Engineer: The target is a GIY-YIG domain-containing protein from Candidatus Peregrinibacteria, possibly just one domain of it, and the binder is a 75-residue minibinder.

Target: MLLRKSSCVSIKIAEMTDKKASIQGIYFIRNAKTGEMYVGSAKNIQKRLSAHIIDLVSGTHINPLLQESWEKFGPTSFAFGILEIVHAIEELSDKEISWIVKLDAVNNGFNVKSNQHKFRTHIKINPDTHWELEELELGSMNSTLANLLKYYRKHH

Starting design: MSDDFDDFFNNKYSDEEVEEMAEKLVEEYAPDLSEEKKLIYIHSVRTNIRLFSGYMSKEELIEYLIFFIEVMKSL

Backbone model:
Amino acid sequence: MLLRKSSCVSIKIAEMTDKKASIQGIYFIRNAKTGEMYVGSAKNIQKRLSAHIIDLVSGTHINPLLQESWEKFGPTSFAFGILEIVHAIEELSDKEISWIVKLDAVNNGFNVKSNQHKFRTHIKINPDTHWELEELELGSMNSTLANLLKYYRKHH
Amino acid sequence: MSDDFDDFFNNKYSDEEVEEMAEKLVEEYAPDLSEEKKLIYIHSVRTNIRLFSGYMSKEELIEYLIFFIEVMKSL
């Protein structure tokens, strides 16, 4: 029974996303009664929004602020839309952060700091340099850079 | 739970009707958009029609979509 219902939902998701071209970019979910927003990015916005709705309807959405708002205000209080079409996949993260800041989606919305920080930075480095940093075995790239900066400050 | 899923994904309209509704509403309620922005609005309206058409009457849906277009314009 549950497996059959899950298969039905999966078929309907495929039908909703069965388009010749996917839309890549920045999307929003807004509670129209409160004005609170969630901002995200996806390679396929329609598929991502459908997955959000499946999670919200099931009561299993990982974002507790969004789930609570959905249950309190109901589905027809919510709007789901596209903020920007983004053709270059490597720009998705930066553009998502830019929209989150512009719309104040952390302080006045559903974007949470638990995805670490509301502002992320991106550094492009050559693959050889990246490999050399990994060989230091100082942990994550963030930890590696932090340790190298600490060493530099101590000796200079 | 299963009734909610069926309502949400039970779109009442053909692809042609969804496209016609979206294009008409966007042209009427957001006529001053660039062609690139118009495409974004149309995709957003189509998505909302498919998500909510089984959940409300056509009149309620149209009122909701007009409000949704105003939300898009405020962003």

How does the binder sit?

Analyst: Every structure and binding outcome here is computed, not measured. The binder's third and fourth helices lie against the target's strands. Binder S44, N48 and Y64 hydrogen-bond to the backbone of target I82, F80 and F78, respectively, while binder F68 rests on target F28 and A79 through G81. From the first helix, binder F5, F8 and F9 cover a helical patch around target I53, I54 and V57. This design is our initial reference.

Engineer: Would you label the binder mutation D4T a gain, a loss or neutral for binding?

Analyst: Neutral, by prediction. The aspartate in the first helix only grazes target V57, and threonine does the same. Its charge seems to matter little at this edge, and the reference stays.

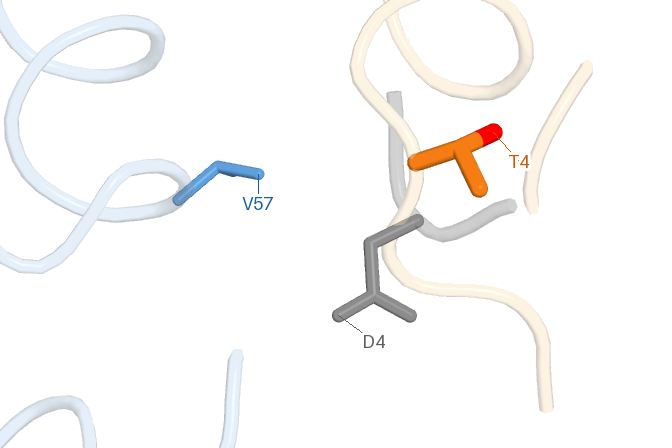
D4T beside target V57, with the old side chain gray, the new one orange and target residues blue. Throughout, dashed lines are the polar contacts of just the one model drawn; the text counts only contacts that most of the models share.

Engineer: Is F68R affinity-enhancing, affinity-reducing or neutral?

Analyst: Strongly affinity-reducing, as modelled. The phenylalanine in the fourth helix lies on target F28, A79, F80 and G81, and with arginine there is no reliable docking. A flat, nonpolar ring suits that surface, whereas a charged group would probably lose water without finding a partner.

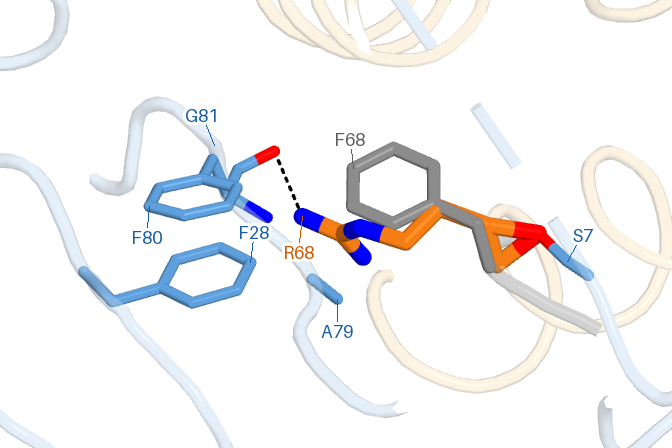
F68R with target F28, A79, F80 and G81.

Engineer: Suppose S74A is introduced. What happens to binding?

Analyst: It is predicted to weaken. The serine, at the end of the fourth helix, hydrogen-bonds to target R30, which alanine's side chain cannot do. Losing that hydroxyl may be the cause, but the mutant's placement is too uncertain to tell.

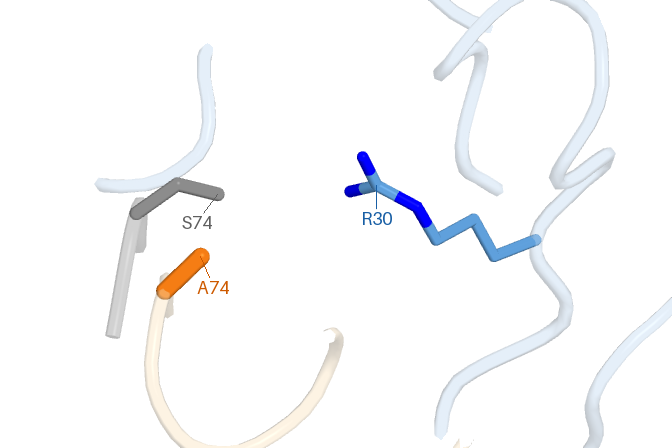
S74A near target R30.

Engineer: Would V71T bind more weakly than the reference, or more strongly?

Analyst: More strongly, the prediction says, so it becomes the reference. Both side chains lie against target R30 from the fourth helix. Threonine keeps valine's branched shape and adds a hydroxyl, which may better suit an arginine neighbor. Binder L39 and I40 also pick up target I85 and E84, although the first helix loses some packing and binder S74 gives up its bond to R30. That bond is evidently dispensable in this mutant.

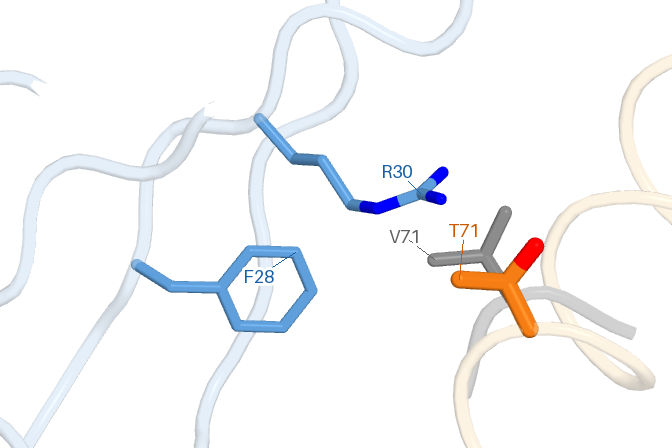
V71T with target F28 and R30.

Engineer: Gain, loss or neutral for D15S?

Analyst: A large predicted loss. Neither side chain has a lasting target contact from this spot in the second helix, yet the binder shifts. Its F5, L39 and I40 lose contacts while F8 and S44 gain others. Nothing local explains the size of the drop.

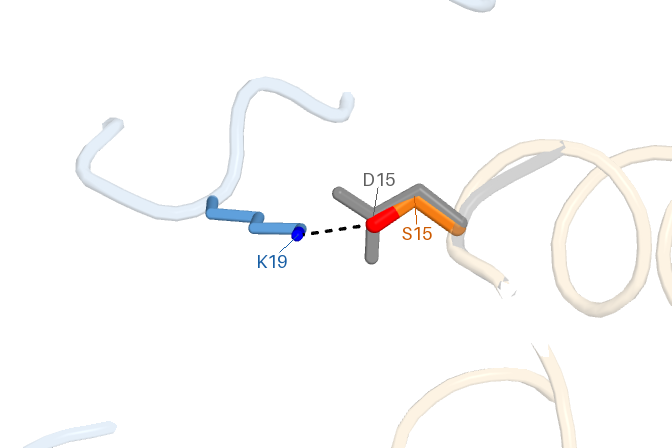
D15S and target K19, with the old binder overlaid on the new pose.

Engineer: How would you classify F8W for affinity?

Analyst: Sharply affinity-reducing in the prediction. The phenylalanine in the first helix nestles against target I53, W70 and P75, while the tryptophan mutant finds no convincing placement. Both are aromatic, so the likely problem is that the larger double ring does not fit.

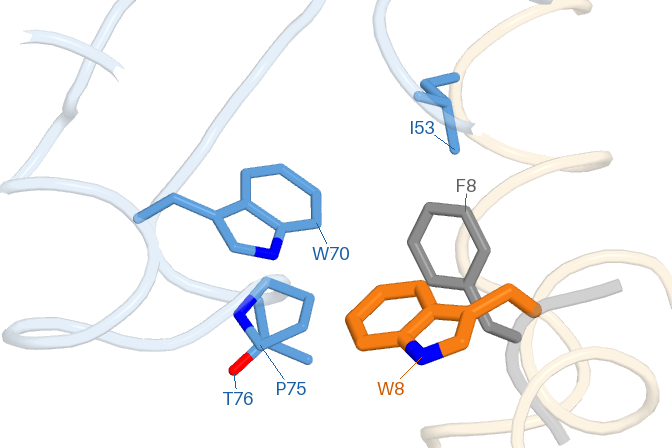
F8W overlaid on the earlier design's pose, with target I53, W70, P75 and T76.

Engineer: If we introduce M72L, what becomes of binding?

Analyst: It is expected to weaken. Leucine still meets target F28 from the fourth helix, as methionine does, but the binder moves. Its F5 leaves target V9 and V57, and its F8 leaves W70. Perhaps flexible, unbranched methionine reaches F28 without disturbing the rest of the fit.

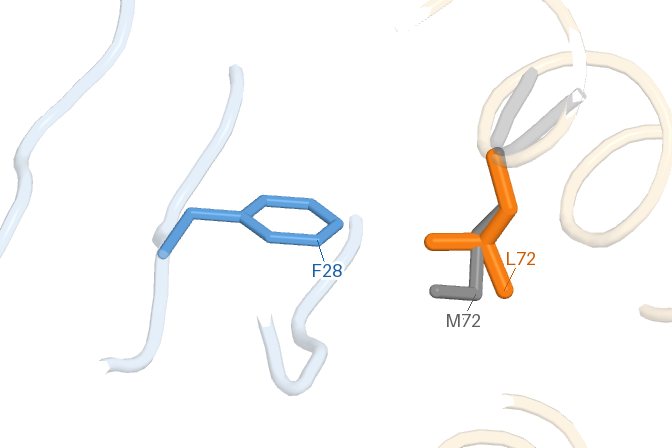
M72L against target F28, with the old binder superposed on the new pose.

Engineer: Would R46D bind more weakly or more strongly?

Analyst: Probably neither; the predictions are about equal. The arginine in the third helix has no steady partner, whereas aspartate forms a salt bridge with target K20, and some packing changes elsewhere. An exposed charge pair may barely repay the cost of displacing water. The reference keeps its arginine.

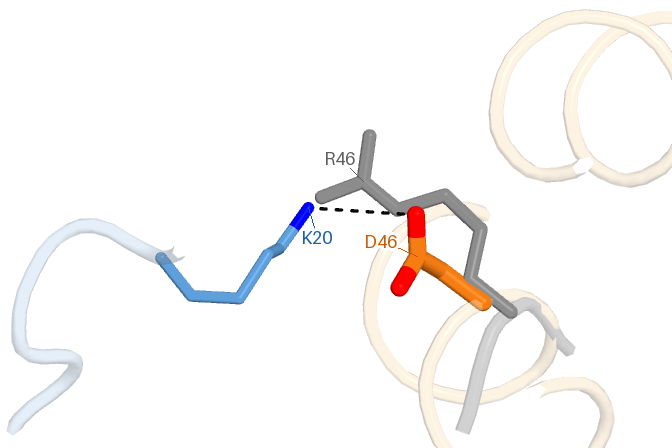
R46D with target K20.

Engineer: What label does L75I get: gain, loss or neutral?

Analyst: A predicted loss. The binder's terminal leucine touches target F28 and M37. Isoleucine keeps M37 and reaches L83 and L103, but lets go of F28, while binder I40 loses target E84. Branching closer to the backbone may steer the side chain off F28, and the new neighbors apparently do not compensate.

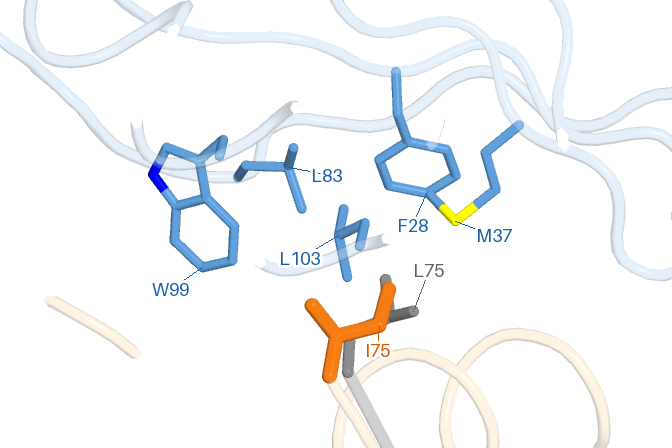
L75I among target F28, M37, L83 and L103.

Engineer: Does I40L enhance affinity, reduce it or leave it alone?

Analyst: It greatly reduces predicted affinity. Isoleucine in the third helix sits on target I82, E84 and I85, and leucine keeps I82 and I85 but not E84. The binder shifts and its L39 comes off target I85, though F5, F8 and F68 gain packing. The two residues are equal in size, so branching shape probably matters against this strand.

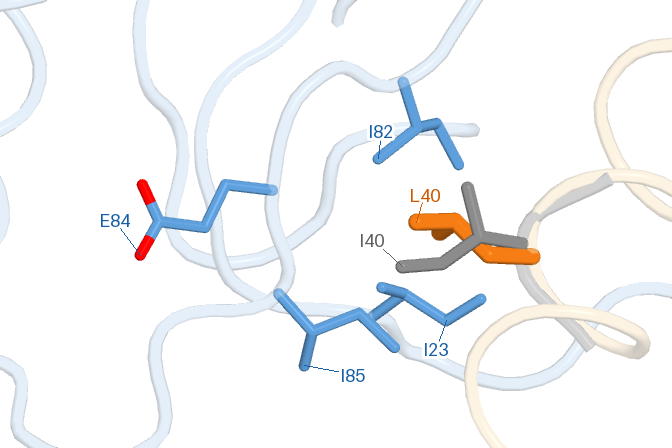
I40L with target I82, E84 and I85, the old binder laid over the new pose.

Engineer: Suppose Y64H goes in. How does binding respond?

Analyst: It is predicted to improve, and this mutant becomes the reference, carrying V71T too. Histidine preserves tyrosine's hydrogen bond from the fourth helix to the backbone of target F78. Binder F5 and F9 gain target I54 and binder F8 gains V57, while a few other contacts lapse. The shorter ring may make the same bond while letting the first helix settle better.

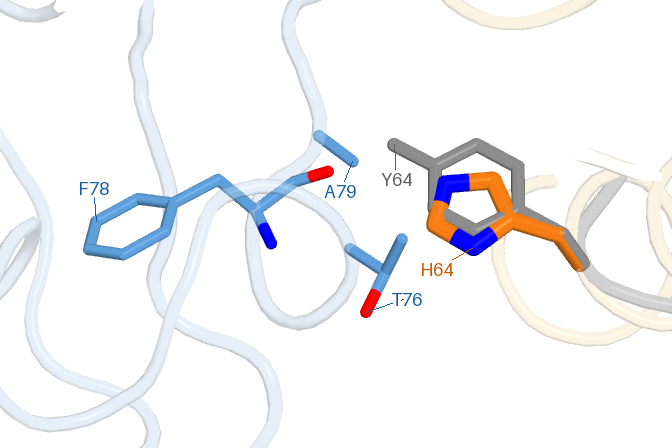
Y64H near target T76, F78 and A79, with the old binder overlaid on the new pose.

Engineer: Is T71W a weaker binder than the reference, or a stronger one?

Analyst: Weaker, as computed. Threonine touches target R30, and tryptophan spreads onto F28 and M37 as well. However, binder F67 loses target A32, binder F68 loses G81 and binder F5 loses I54. The bulky ring plausibly props its neighbors away from the surface, so threonine stays.

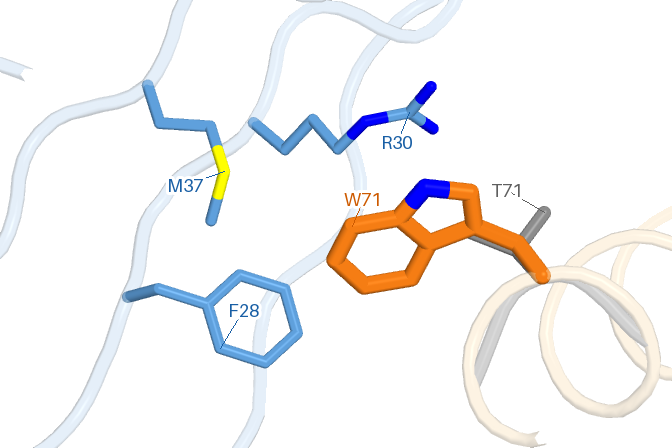
T71W against target F28, R30 and M37.

Engineer: Is E16D a gain, a loss or neutral?

Analyst: Neutral in the model. This mutation shortens a side chain in the second helix and keeps its charge. Neither version holds on to the target, and the reference is unchanged.

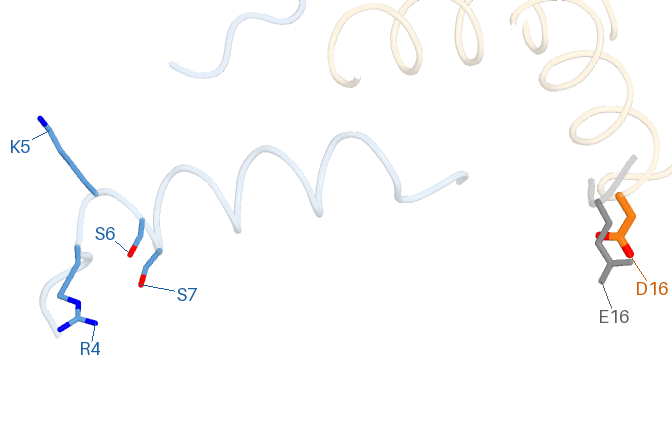
E16D with target R4, K5, S6 and S7.

Engineer: Which affinity class fits D4E: enhancing, reducing or neutral?

Analyst: Predicted neutral, so aspartate stays. It brushes target V57 and P75, while glutamate has no persistent contact, and binder F52 picks up P75. Together with D4T, this suggests the position contributes little.

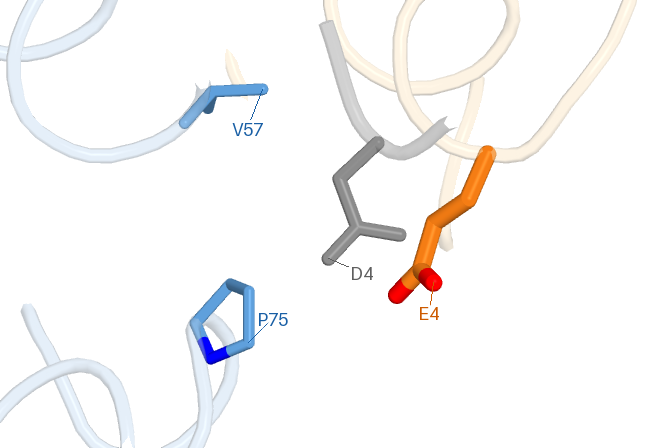
D4E near target V57 and P75.

Engineer: What would introducing T47F do to binding?

Analyst: The prediction is a large improvement, and it joins V71T and Y64H in the reference. Threonine in the third helix barely reaches target Q46 and L49. Phenylalanine packs against both, plus I53 and F80. The binder shifts and its F5 and F9 release target I54, but the ring appears to fill a largely hydrophobic space between a target helix and strand, which would outweigh that cost.

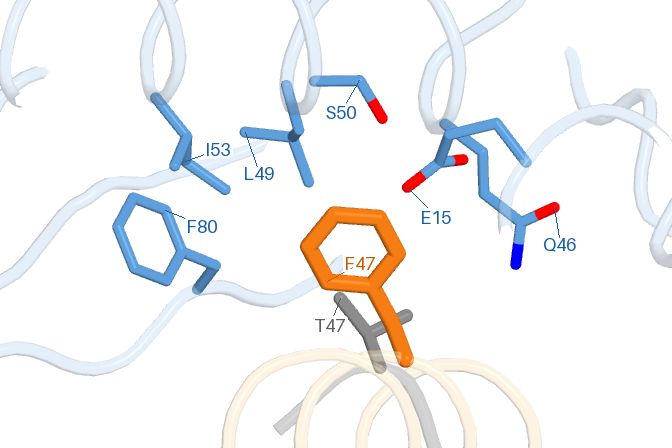
T47F among target Q46, L49, I53 and F80.

Engineer: Would R50I bind more strongly than that reference, or more weakly?

Analyst: About equally, by prediction. The arginine in the third helix lies against target D18 and forms a salt bridge with it. Isoleucine instead touches target M16, and binder F9 gains target V9. Nonpolar packing may offset the lost charge pair. Arginine is retained.

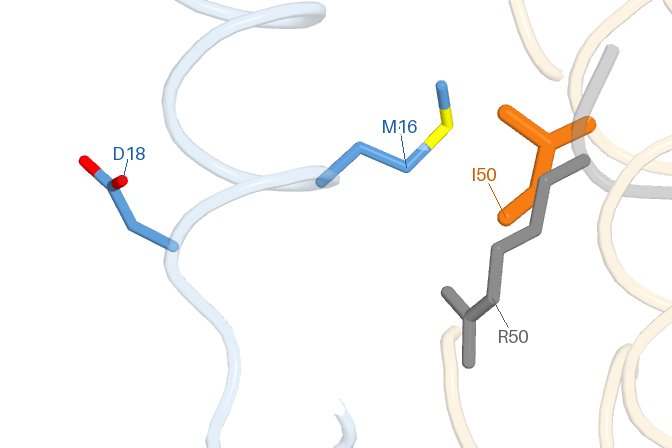
R50I with target M16 and D18.

Engineer: How do you label M1H: gain, loss or neutral?

Analyst: Neutral, as predicted. Neither residue at the binder's N terminus engages the target steadily. A backbone hydrogen bond appears between binder L75 and target K102 without apparent benefit, and the reference stands.

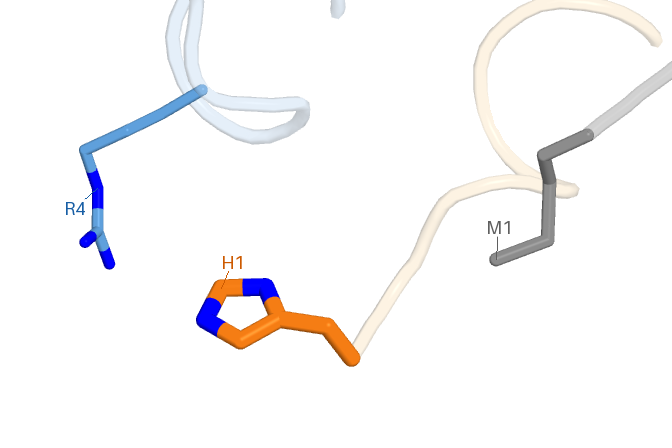
M1H and target R4, with the old binder superposed on the new pose.

Engineer: Would you class L75K as affinity-enhancing, affinity-reducing or neutral?

Analyst: Strongly affinity-reducing, according to the model. In this reference, leucine rests on target F28, M37 and L103, while lysine only skims R30 and L103. The binder shifts, and a new bond from its H64 to the backbone of target T76 does not rescue it. A positive charge probably suits neither the greasy patch nor nearby R30. As with isoleucine, the F28 contact is lost.

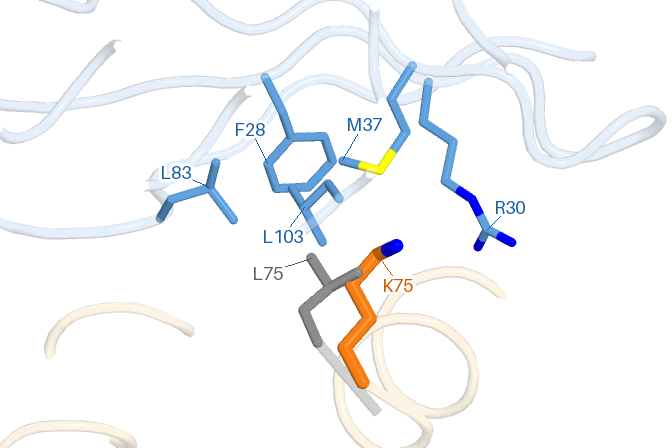
L75K with target F28, R30, M37 and L103.

Engineer: Which design comes out best overall?

Analyst: The one carrying V71T, Y64H and T47F. It is predicted to bind far better than the start, with a confidently modelled interface in which binder T71 also hydrogen-bonds to target R30.

Final design: MSDDFDDFFNNKYSDEEVEEMAEKLVEEYAPDLSEEKKLIYIHSVRFNIRLFSGYMSKEELIEHLIFFIETMKSL

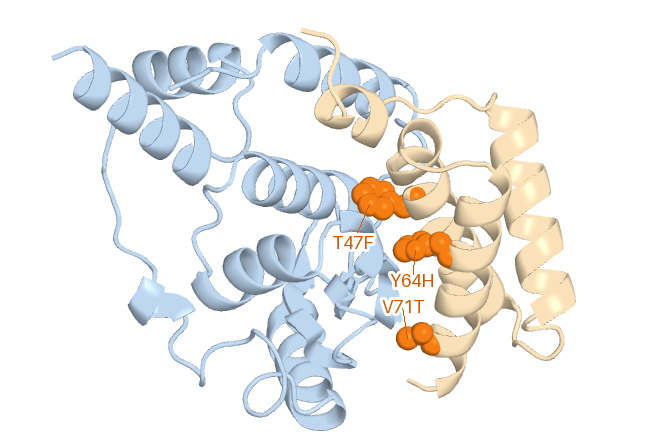
The final complex, with the target pale blue, the binder pale orange and the side chains that differ from the start as orange spheres.

Engineer: So what does this target want from a binder?

Analyst: The predictions favor well-fitted nonpolar side chains along its strands and the adjoining helix. Phenylalanine at binder position 47 covers target L49, I53 and F80, and another at 68 covers F28 and A79 through G81. Phenylalanine also suits position 8, beside target P75. Isoleucine at 40 fits target I82 and I85, while methionine at 72 and leucine at 75 meet F28.

Among polar groups, they favor histidine at binder 64, bonded to the backbone of target F78, and a compact threonine at 71 beside target R30. Binder S44 and N48 also bond to the strand backbone, though no mutant tests them. Binder positions 1, 4, 16, 46 and 50 tolerate the changes tried, and making or breaking a salt bridge at 46 or 50 changes little.

The predictions argue against positive charge at binder 68 or 75, tryptophan at 8 or 71, and even modest changes of shape at 40, 72 or 75. They also favor keeping binder S74 over alanine, and D15 over serine despite its lack of a steady contact. Added bulk appears to help where there is space to fill, and to hurt where the fit is already close.